The target is a DUF982 domain-containing protein from Mesorhizobium, or possibly one domain of it. The site is a largely helical surface, flanked by loops and a stretch of strand, and the binder is an antibody Fv with a heavy and a light chain. All structures and binding outcomes here were predicted by computer, and none was measured in an experiment.

Target sequence: MDKLQFTVPVRIKADPTAHVSEIYDVDDALTFLQNWETGRLGPVYQTAMSSCFAAKVNEVTAEQARNDFLNFAQVAGILAKDDAPSTVPEGENGLKPVPK

Starting design: VH: QVQLTESGPGLVAPSQSLSITCTVSGFSLTDYAVHWVRQPPGKGLEWLVVIWFFGSTDYNSALKSRLSISKDNSKSQVFLKMNSLQTDDTAMYYCARLGQNAYWGQGTTLTVSS VL: DIELTQSPATLSVTPGDSVSLSCRASQSVSSFLHWYQQKSHESPRLLIKYASSLQSGIPSRFSGSGSGTDFTLSINSVETEDFGMYFCQQLNFRYSTFGGGTKLEIK

Modelled complex:
Amino acid sequence: MDKLQFTVPVRIKADPTAHVSEIYDVDDALTFLQNWETGRLGPVYQTAMSSCFAAKVNEVTAEQARNDFLNFAQVAGILAKDDAPSTVPEGENGLKPVPK
Amino acid sequence: QVQLTESGPGLVAPSQSLSITCTVSGFSLTDYAVHWVRQPPGKGLEWLVVIWFFGSTDYNSALKSRLSISKDNSKSQVFLKMNSLQTDDTAMYYCARLGQNAYWGQGTTLTVSS
Amino acid sequence: DIELTQSPATLSVTPGDSVSLSCRASQSVSSFLHWYQQKSHESPRLLIKYASSLQSGIPSRFSGSGSGTDFTLSINSVETEDFGMYFCQQLNFRYSTFGGGTKLEIK
């Protein structure tokens, strides 16, 4: 199954007291967006939602959906501080395994 | 202010169909999903179905053959239909907007009895 | 098909006791786990969102912890208005699941 995984997860902190959530694929992004209310009327949220649904039907790529979700998270102010470009870890692919 | 209100028939005979309406205010159905959840007397909550703001729907897989959901965005109404009612479908039926914030209707009681 | 299992089914306590309620998911729900309180003849009331974030207007004696599959709701010094049912909920992009509930009752 599918190529809905993001090459790099998006790290989200939905509330200052919440755990960091790692968004590994289009389905995780849709789950977050379904739970989210602030800014739903804004074009960035709607674009992220539409992009993620379009990716599930192969109309856009998972990376395009990731980019739109990332833009939403930036506008919503919920990106975790560690999403900035970072040094690639030695001896690994730079990606964290996704337990499902 | 966000409000959801259920209205339904109250009492229905076995083998008949349920039709209940959720009327919403304080938000648009083009912006938010609405869920249906039921609760048999003295028991827990059972999720039934969602209608997404895009109009897509997802159903409790155990009940999917008996459920349908639709909406009229201009009337701010969501409609639940359940066929082939049995006595164990007796419950309080809620419509709700769920997620980061939760808004529940007060519920409408359905009794399925001869 | 995510299932949520709550334990114990019933807690009998005296006001002032501190308690913990468990919710276990059959597969990871990350932090998308919410806790509700329901008193007799009332609609559910959201207490904790995203596993650990206290909903506005909820007393600070309530707290939540966990991620992935194991979640805990804690009530520090139970008050008489806290008796009732407690449910955990997951909501993903297709459906929602509720746990079977824990009844908090007076001893």
């Amino acid at each position: 199954m599918d190529k809905l995984q993001f090459t790099v997860p998006v790290r989200i902190k939905a509330d200052p007291t919440a755990h960091v959530s790692e968004i590994y694929d289009v389905d995780d992004a849709l789950t977050f967006l379904q739970n989210w209310e602030t800014g739903r009327l804004g074009p960035v949220y709607q674009t992220a939602m539409s992009s993620c649904f379009a990716a599930k039907v192969n109309e856009v790529t998972a990376e395009q959906a990731r980019n739109d979700f990332l833009n939403f998270a930036q506008v919503a102010g919920i990106l975790a501080k560690d999403d900035a470009p970072s040094t690639v870890p030695e001896g690994e692919n730079g990606l964290k395994p996704v337990p499902k | 202010q966000v409000q959801l209100t259920e209205s339904g028939p109250g009492l229905v005979a076995p083998s008949q169909s349920l039709s209940i309406t959720c009327t919403v205010s304080g938000f648009s159905l083009t912006d938010y999903a609405v869920h249906w959840v039921r609760q048999p007397p003295g028991k827990g909550l059972e999720w039934l179905v969602v209608i997404w703001f895009f109009g897509s729907t997802d159903y409790n897989s155990a009940l999917k053959s008996r459920l349908s959901i639709s909406k009229d965005n201009s009337k701010s109404q969501v409609f639940l239909k359940m066929n082939s009612l049995q006595t164990d479908d007796t419950a309080m039926y809620y419509c709700a907007r769920l997620g980061q914030n939760a808004y529940w209707g007060q519920g409408t009681t359905l009794t399925v009895s001869s | 098909d995510i299932e949520l299992t709550q334990s114990p089914a019933t807690l009998s306590v005296t006001p002032g006791d501190s308690v913990s309620l468990s919710c276990r998911a059959s597969q990871s729900v990350s932090s998308f786990l919410h806790w509700y309180q329901q008193k007799s003849h009332e609609s559910p009331r959201l207490l904790i969102k995203y596993a650990s974030s206290l909903q506005s207007g909820i007393p600070s004696r309530f707290s939540g912890s966990g991620s992935g599959t194991d979640f805990t709701l804690s009530i520090n010094s139970v008050e008489t208005e806290d008796f009732g049912m407690y449910f955990c909920q997951q909501l993903n992009f297709r459906y929602s699941t509720f746990g079977g509930g824990t009844k908090l009752e007076i001893k």

Residues are numbered sequentially along each chain, not by an antibody scheme. Each round mutated the running best, initially the starting design, and was compared with it.

Round 1 combined light-chain Y50N and F93Y. Y50 had packed against target A14 and N35 and hydrogen-bonded to the N35 backbone. F93 had touched target D27, L30 and K56, with a backbone hydrogen bond to T31. The predicted verdict on the pair was greatly reduced binding. No reliable pose emerged. Removing the ring at 50 or adding a hydroxyl at 93 could each have disturbed the packing.

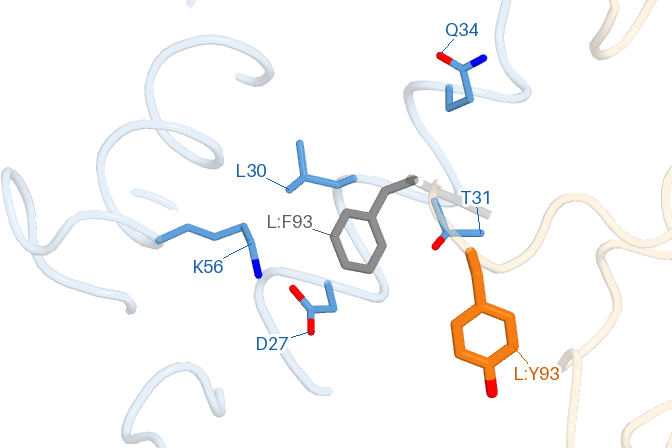
Light-chain F93Y, overlaid on the earlier pose near target L30, T31 and K56, with the old side chain gray, the new one orange and target residues blue. Here and below, any dashes link polar atoms that lie close in one sampled model; only those that persist from model to model count as bonds in the text.

Round 2 tried heavy-chain W52I, replacing a tryptophan that lay against target Q34. According to the structural model, the mutation decreased binding. The complex could not be placed with confidence, but a branched isoleucine probably could not reproduce the broad, flat surface that tryptophan offered the glutamine.

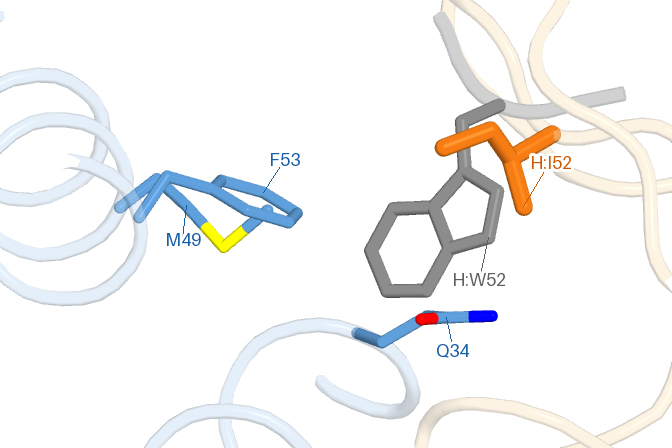
Heavy-chain W52I with target Q34, M49 and F53.

Round 3 made heavy-chain R97Q, at an arginine that formed a salt bridge with target E37. With R97Q, the binder's predicted hold loosened sharply, and its pose became uncertain. Glutamine is shorter and neutral, so the likely cost was the loss of positive charge near an acidic part of the target.

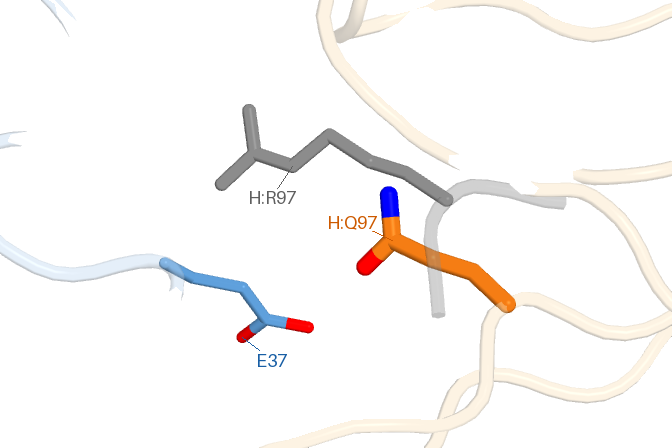
Heavy-chain R97Q with target E37.

Round 4 introduced light-chain L91P. The leucine had packed against target Q34 and N35 and hydrogen-bonded to N35 through its backbone. The computed verdict was much weaker binding, with no dependable pose. Proline restricts the backbone and lacks an amide hydrogen, so it may have distorted this part of CDR-L3.

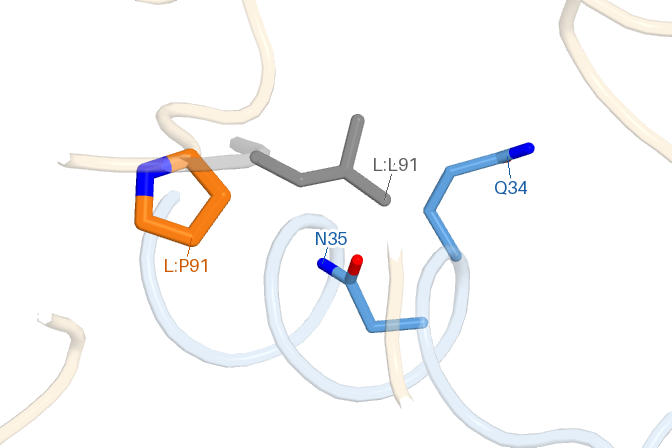
Light-chain L91P with target Q34 and N35.

Round 5 paired heavy-chain F53Y and F54M in CDR-H2. Both phenylalanines had touched target M49, and F54 also reached target F53. According to the model, the pair increased binding, and this design became the running best. The new tyrosine stayed on M49, while the methionine kept the contact with target F53. The light chain gained contacts with target H19 and S21 but lost some with T31 and N35. A flexible methionine may have let the interface settle differently, though neither mutation was tested alone.

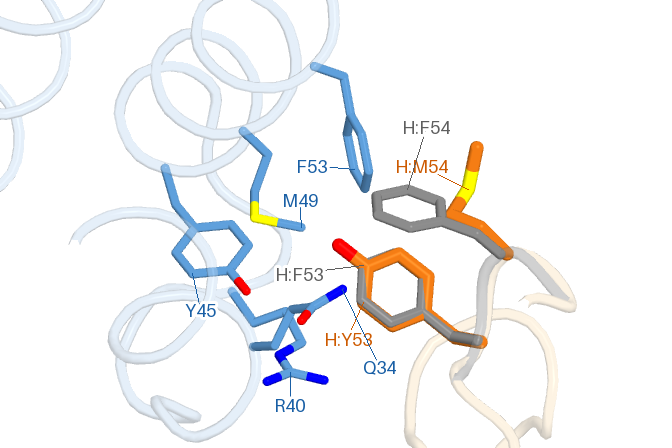
Heavy-chain F53Y and F54M near target Y45, M49 and F53, with the old binder overlaid on the new pose.

Round 6 combined heavy-chain L98I with light-chain S30D. L98 had only grazed target N35, while S30 hydrogen-bonded to target S21. With these mutations, the modelled hold loosened greatly, and no clear pose remained. The aspartate may have been repelled by nearby target E22, or the isoleucine may have reshaped CDR-H3.

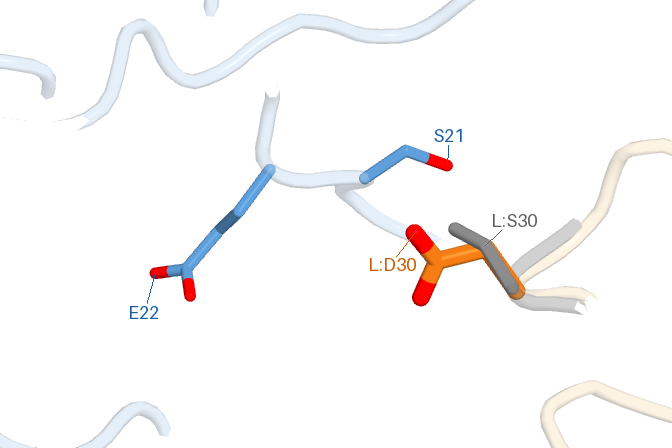
Light-chain S30D with target S21 and E22.

Round 7 tested heavy-chain Q100S. This glutamine had packed against target W36 and E37, hydrogen-bonded to T38 and the loop's backbone, and paired its own backbone with that of N35. The predicted verdict was a large loss of binding. The pose was unresolved, but serine was probably too short to maintain that network.

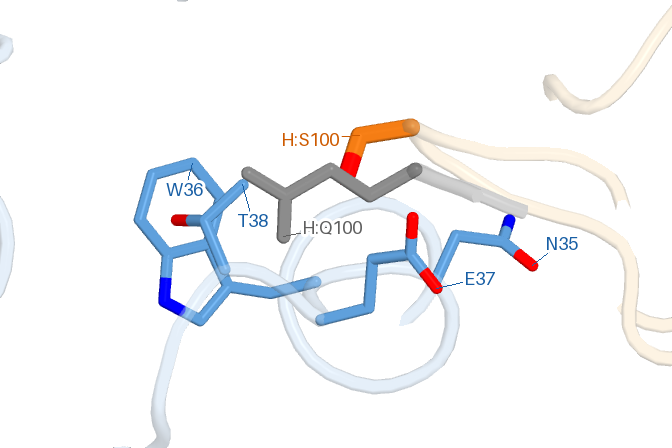
Heavy-chain Q100S with target N35, W36, E37 and T38.

Round 8 made light-chain S53T, where the serine had touched and hydrogen-bonded to target D15. According to the model, binding fell steeply, leaving no trustworthy pose. Threonine keeps the hydroxyl and adds only a methyl group, which suggested that space beside this target loop was tight.

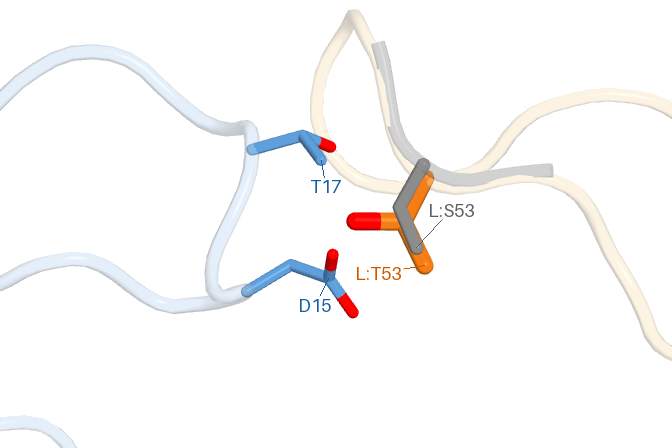
Light-chain S53T, overlaid on the earlier pose near target D15 and T17.

Round 9 joined light-chain S53D and N92S. S53 was hydrogen-bonded to target D15, and N92 brushed target T31. With both mutations, the predicted hold became far looser, and the binder found no convincing position. An aspartate would have brought bulk and a like charge toward D15, although N92S may also have contributed.

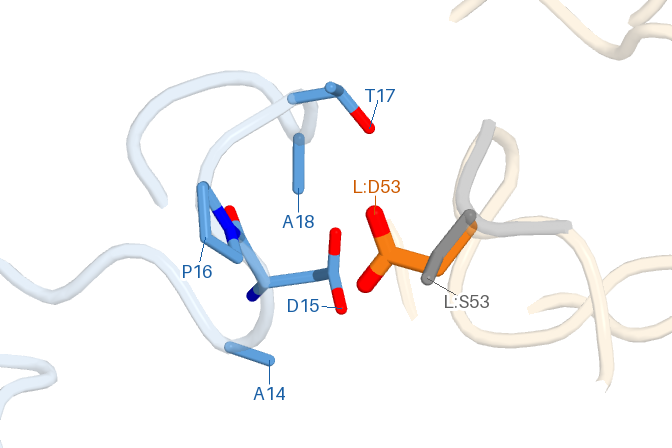
Light-chain S53D, overlaid on the earlier pose near target A14, D15 and T17.

Round 10 combined heavy-chain Y32I and light-chain S31Y. Y32 had rested on target E37 and R40, while S31 skimmed target H19 and S21. The computed verdict was essentially unchanged binding, so the running best stood. The pose shifted, with the isoleucine still on E37 and the new tyrosine against target V88. Contacts with target D28, T31 and Y45 appeared, while hydrogen bonds to E37 and R40 and the packing on target F53 disappeared. The gains and losses seemed to cancel.

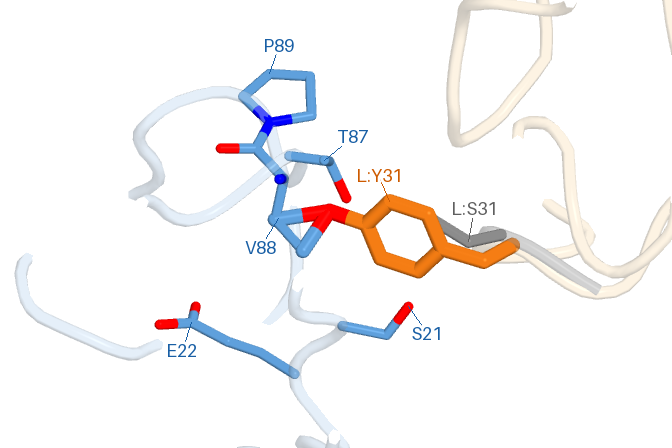
Light-chain S31Y near target S21, E22 and V88, with the old binder overlaid on the new pose.

Round 11 tried light-chain S28T and S52G. S28 had no consistent contact with the target, and S52 hydrogen-bonded to the backbone of target T17. According to the model, the pair left binding about the same, and it was not kept. The threonine grazed target P97, the glycine grazed target H19, and light-chain S67 picked up target V88. The serine's hydrogen bond was apparently dispensable or compensated for.

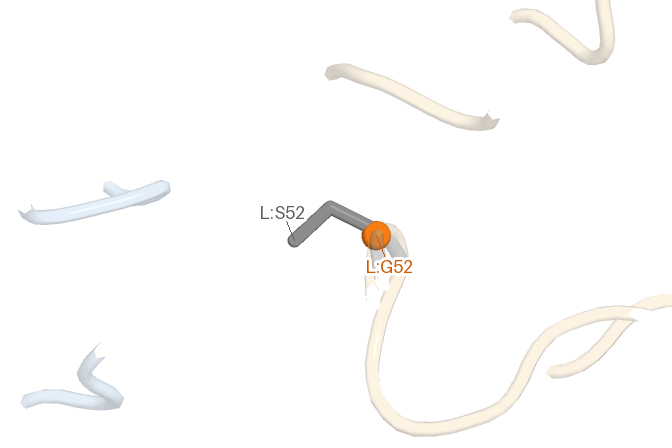
Light-chain S52G, with the old binder overlaid on the new pose and no target residue close enough to draw.

Round 12 paired heavy-chain W52S with light-chain F32N. The tryptophan had covered target Q34, and the phenylalanine had packed against target S21, I23 and F32. With these mutations, the predicted hold weakened drastically, and no reliable pose was found. Both replaced a large ring with a small polar group, probably stripping away useful packing.

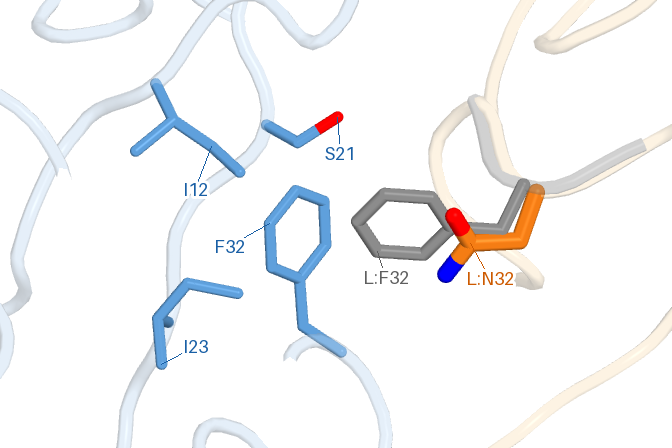
Light-chain F32N, overlaid on the earlier pose near target S21, I23 and F32.

Round 13 combined heavy-chain G99F and light-chain S53R. G99 had lightly touched target N35, and S53 still bonded to target D15. The modelled verdict was greatly reduced binding, without a credible pose. Arginine's charge should complement D15, but either it or the phenylalanine may have been too large to fit.

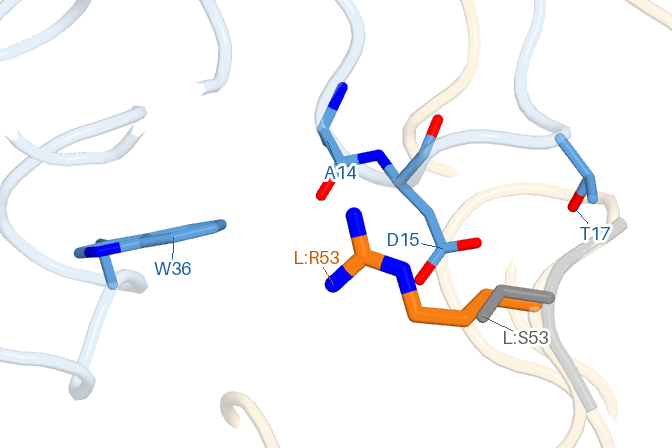
Light-chain S53R, overlaid on the earlier pose near target D15, T17 and W36.

Round 14 made light-chain S53G, removing the side chain that touched and hydrogen-bonded to target D15. According to the model, this increased binding greatly, and the design became the running best. The glycine merely brushed target D15 and T17, so its own contacts did not explain the gain. Since every design with a larger residue here had fared badly, glycine probably relieved crowding or allowed a better backbone conformation.

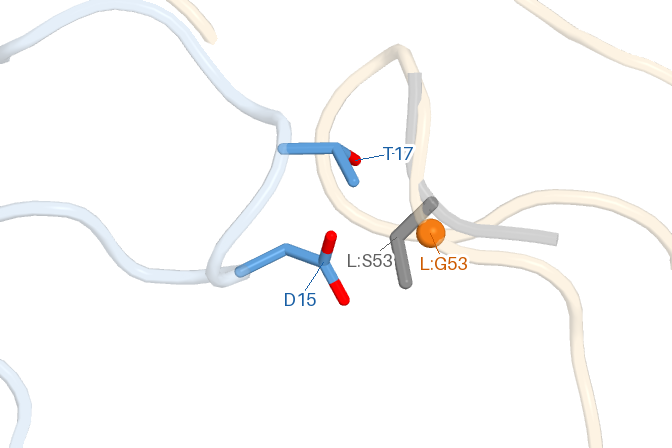
Light-chain S53G with target D15 and T17.

Round 15 paired heavy-chain A33D with light-chain F93W. A33 had no lasting target contact, and F93 by now only grazed target T31. With these mutations, the predicted hold tightened, and both were carried forward. The tryptophan spread across target L30, Q34, F53 and K56 and made a backbone hydrogen bond to T31. The aspartate formed a salt bridge with target R40, and heavy-chain Y53 gained contacts with target L41 and Q46. However, the new acid sat close to target E37, which lost its bonds to heavy-chain R97 and N101. The added packing and new salt bridge together seemed to outweigh those costs.

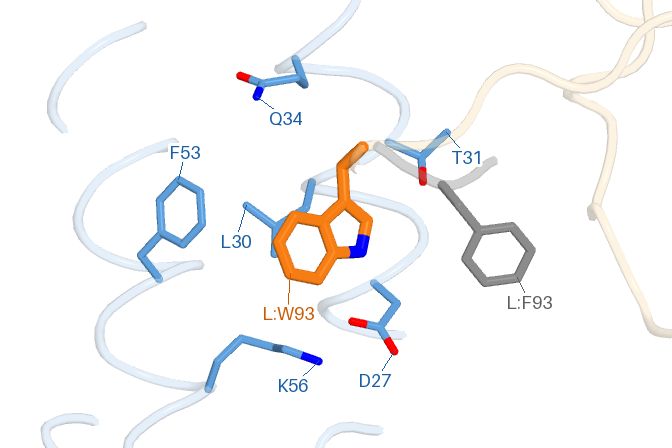
Light-chain F93W near target L30, Q34, F53 and K56, with the old binder overlaid on the new pose.

Round 16 tested heavy-chain Y32D and light-chain Y50F. Y32 had packed against target E37, and Y50 against target A14 and F32. The predicted verdict was much weaker binding. The phenylalanine kept those contacts and added target N35, while the aspartate placed a like charge beside E37. Heavy-chain R97 and N101 regained their bonds to E37, but backbone hydrogen bonds from heavy-chain D31 and Q100 were lost. Charge repulsion was the likelier cause, though the missing tyrosine hydroxyl could not be ruled out.

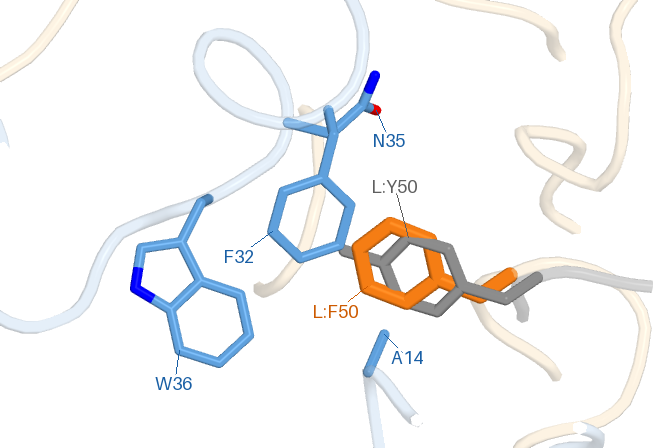
Light-chain Y50F with target A14, F32, N35 and W36.

Round 17 tried light-chain L91R, at a leucine that lay against target N35. According to the model, binding was roughly unaffected, and the running best stood. The arginine hydrogen-bonded to N35, while some packing on target T31 and E37 was lost elsewhere. This position evidently tolerated a long, charged side chain, unlike the earlier proline.

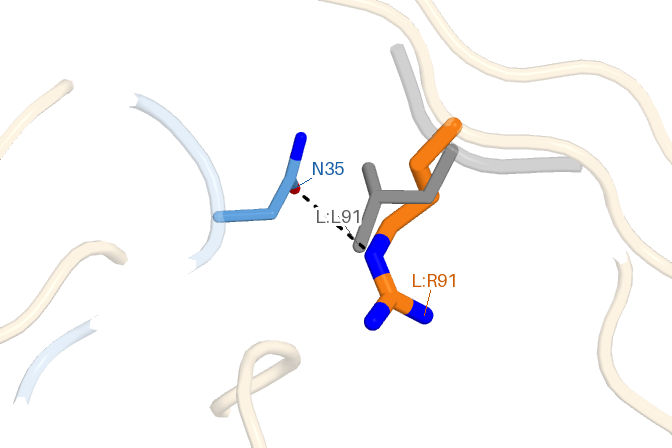
Light-chain L91R with target N35.

Round 18 made light-chain F32L, where the ring had packed against target I23, D28, T31 and F32. With F32L, the predicted hold was about unchanged, and the mutation was not kept. Leucine retained target T31 and F32 and reached N35, although neighboring hydrogen bonds to target S21 and D28 disappeared. A nonpolar side chain seemed sufficient here, even without a ring.

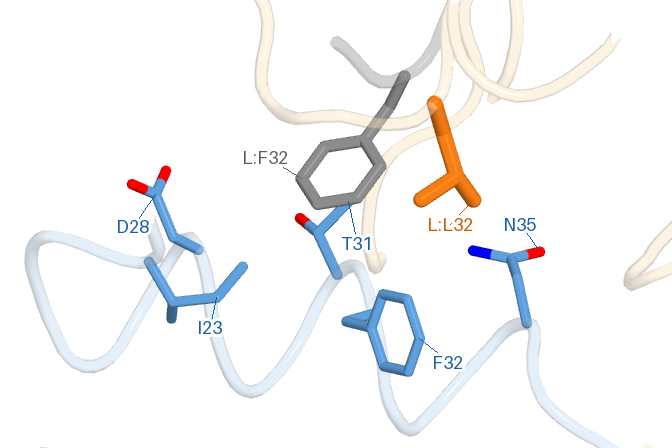
Light-chain F32L with target I23, T31, F32 and N35.

The best design overall came from round 15. It carried heavy-chain A33D, F53Y and F54M with light-chain S53G and F93W. It had a confidently modelled interface and was predicted to bind far better than the starting design.

Final design: VH: QVQLTESGPGLVAPSQSLSITCTVSGFSLTDYDVHWVRQPPGKGLEWLVVIWYMGSTDYNSALKSRLSISKDNSKSQVFLKMNSLQTDDTAMYYCARLGQNAYWGQGTTLTVSS VL: DIELTQSPATLSVTPGDSVSLSCRASQSVSSFLHWYQQKSHESPRLLIKYASGLQSGIPSRFSGSGSGTDFTLSINSVETEDFGMYFCQQLNWRYSTFGGGTKLEIK

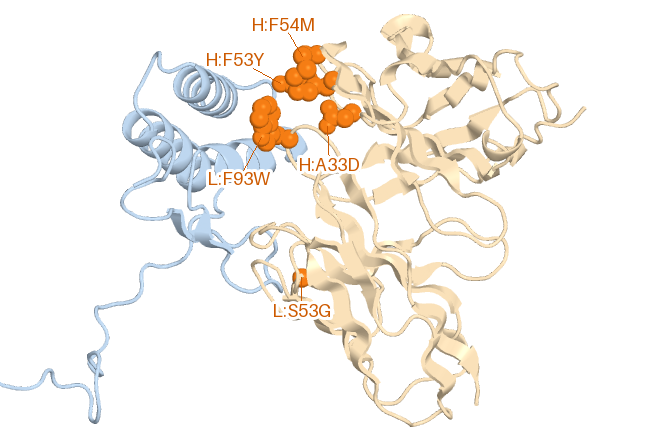
The final complex, with the target pale blue, the binder pale orange and side chains that differ from the start shown as orange spheres.

For this target, the predictions favored broad packing along the helix from D27 to N35. That meant tryptophan at heavy-chain 52, phenylalanine or leucine at light-chain 32, and a ring at light-chain 50. The following target loop was best served by glutamine at heavy-chain 100, with arginine retained at heavy-chain 97 even though its salt bridge did not persist. Tryptophan at light-chain 93 and aspartate at heavy-chain 33, facing target R40, were favored as a pair, as were tyrosine and methionine at heavy-chain 53 and 54.

The clearest single preference was for glycine at light-chain 53, beside target D15 and T17. In the best design, light-chain K49 formed a salt bridge with D15, and the backbone of light-chain L54 hydrogen-bonded to T17. The predictions argued against added bulk at light-chain 53, proline at light-chain 91, and shrinking heavy-chain 52 or 100. More tentatively, they disfavored an acid near target D15 or E37 unless it also had a positive partner.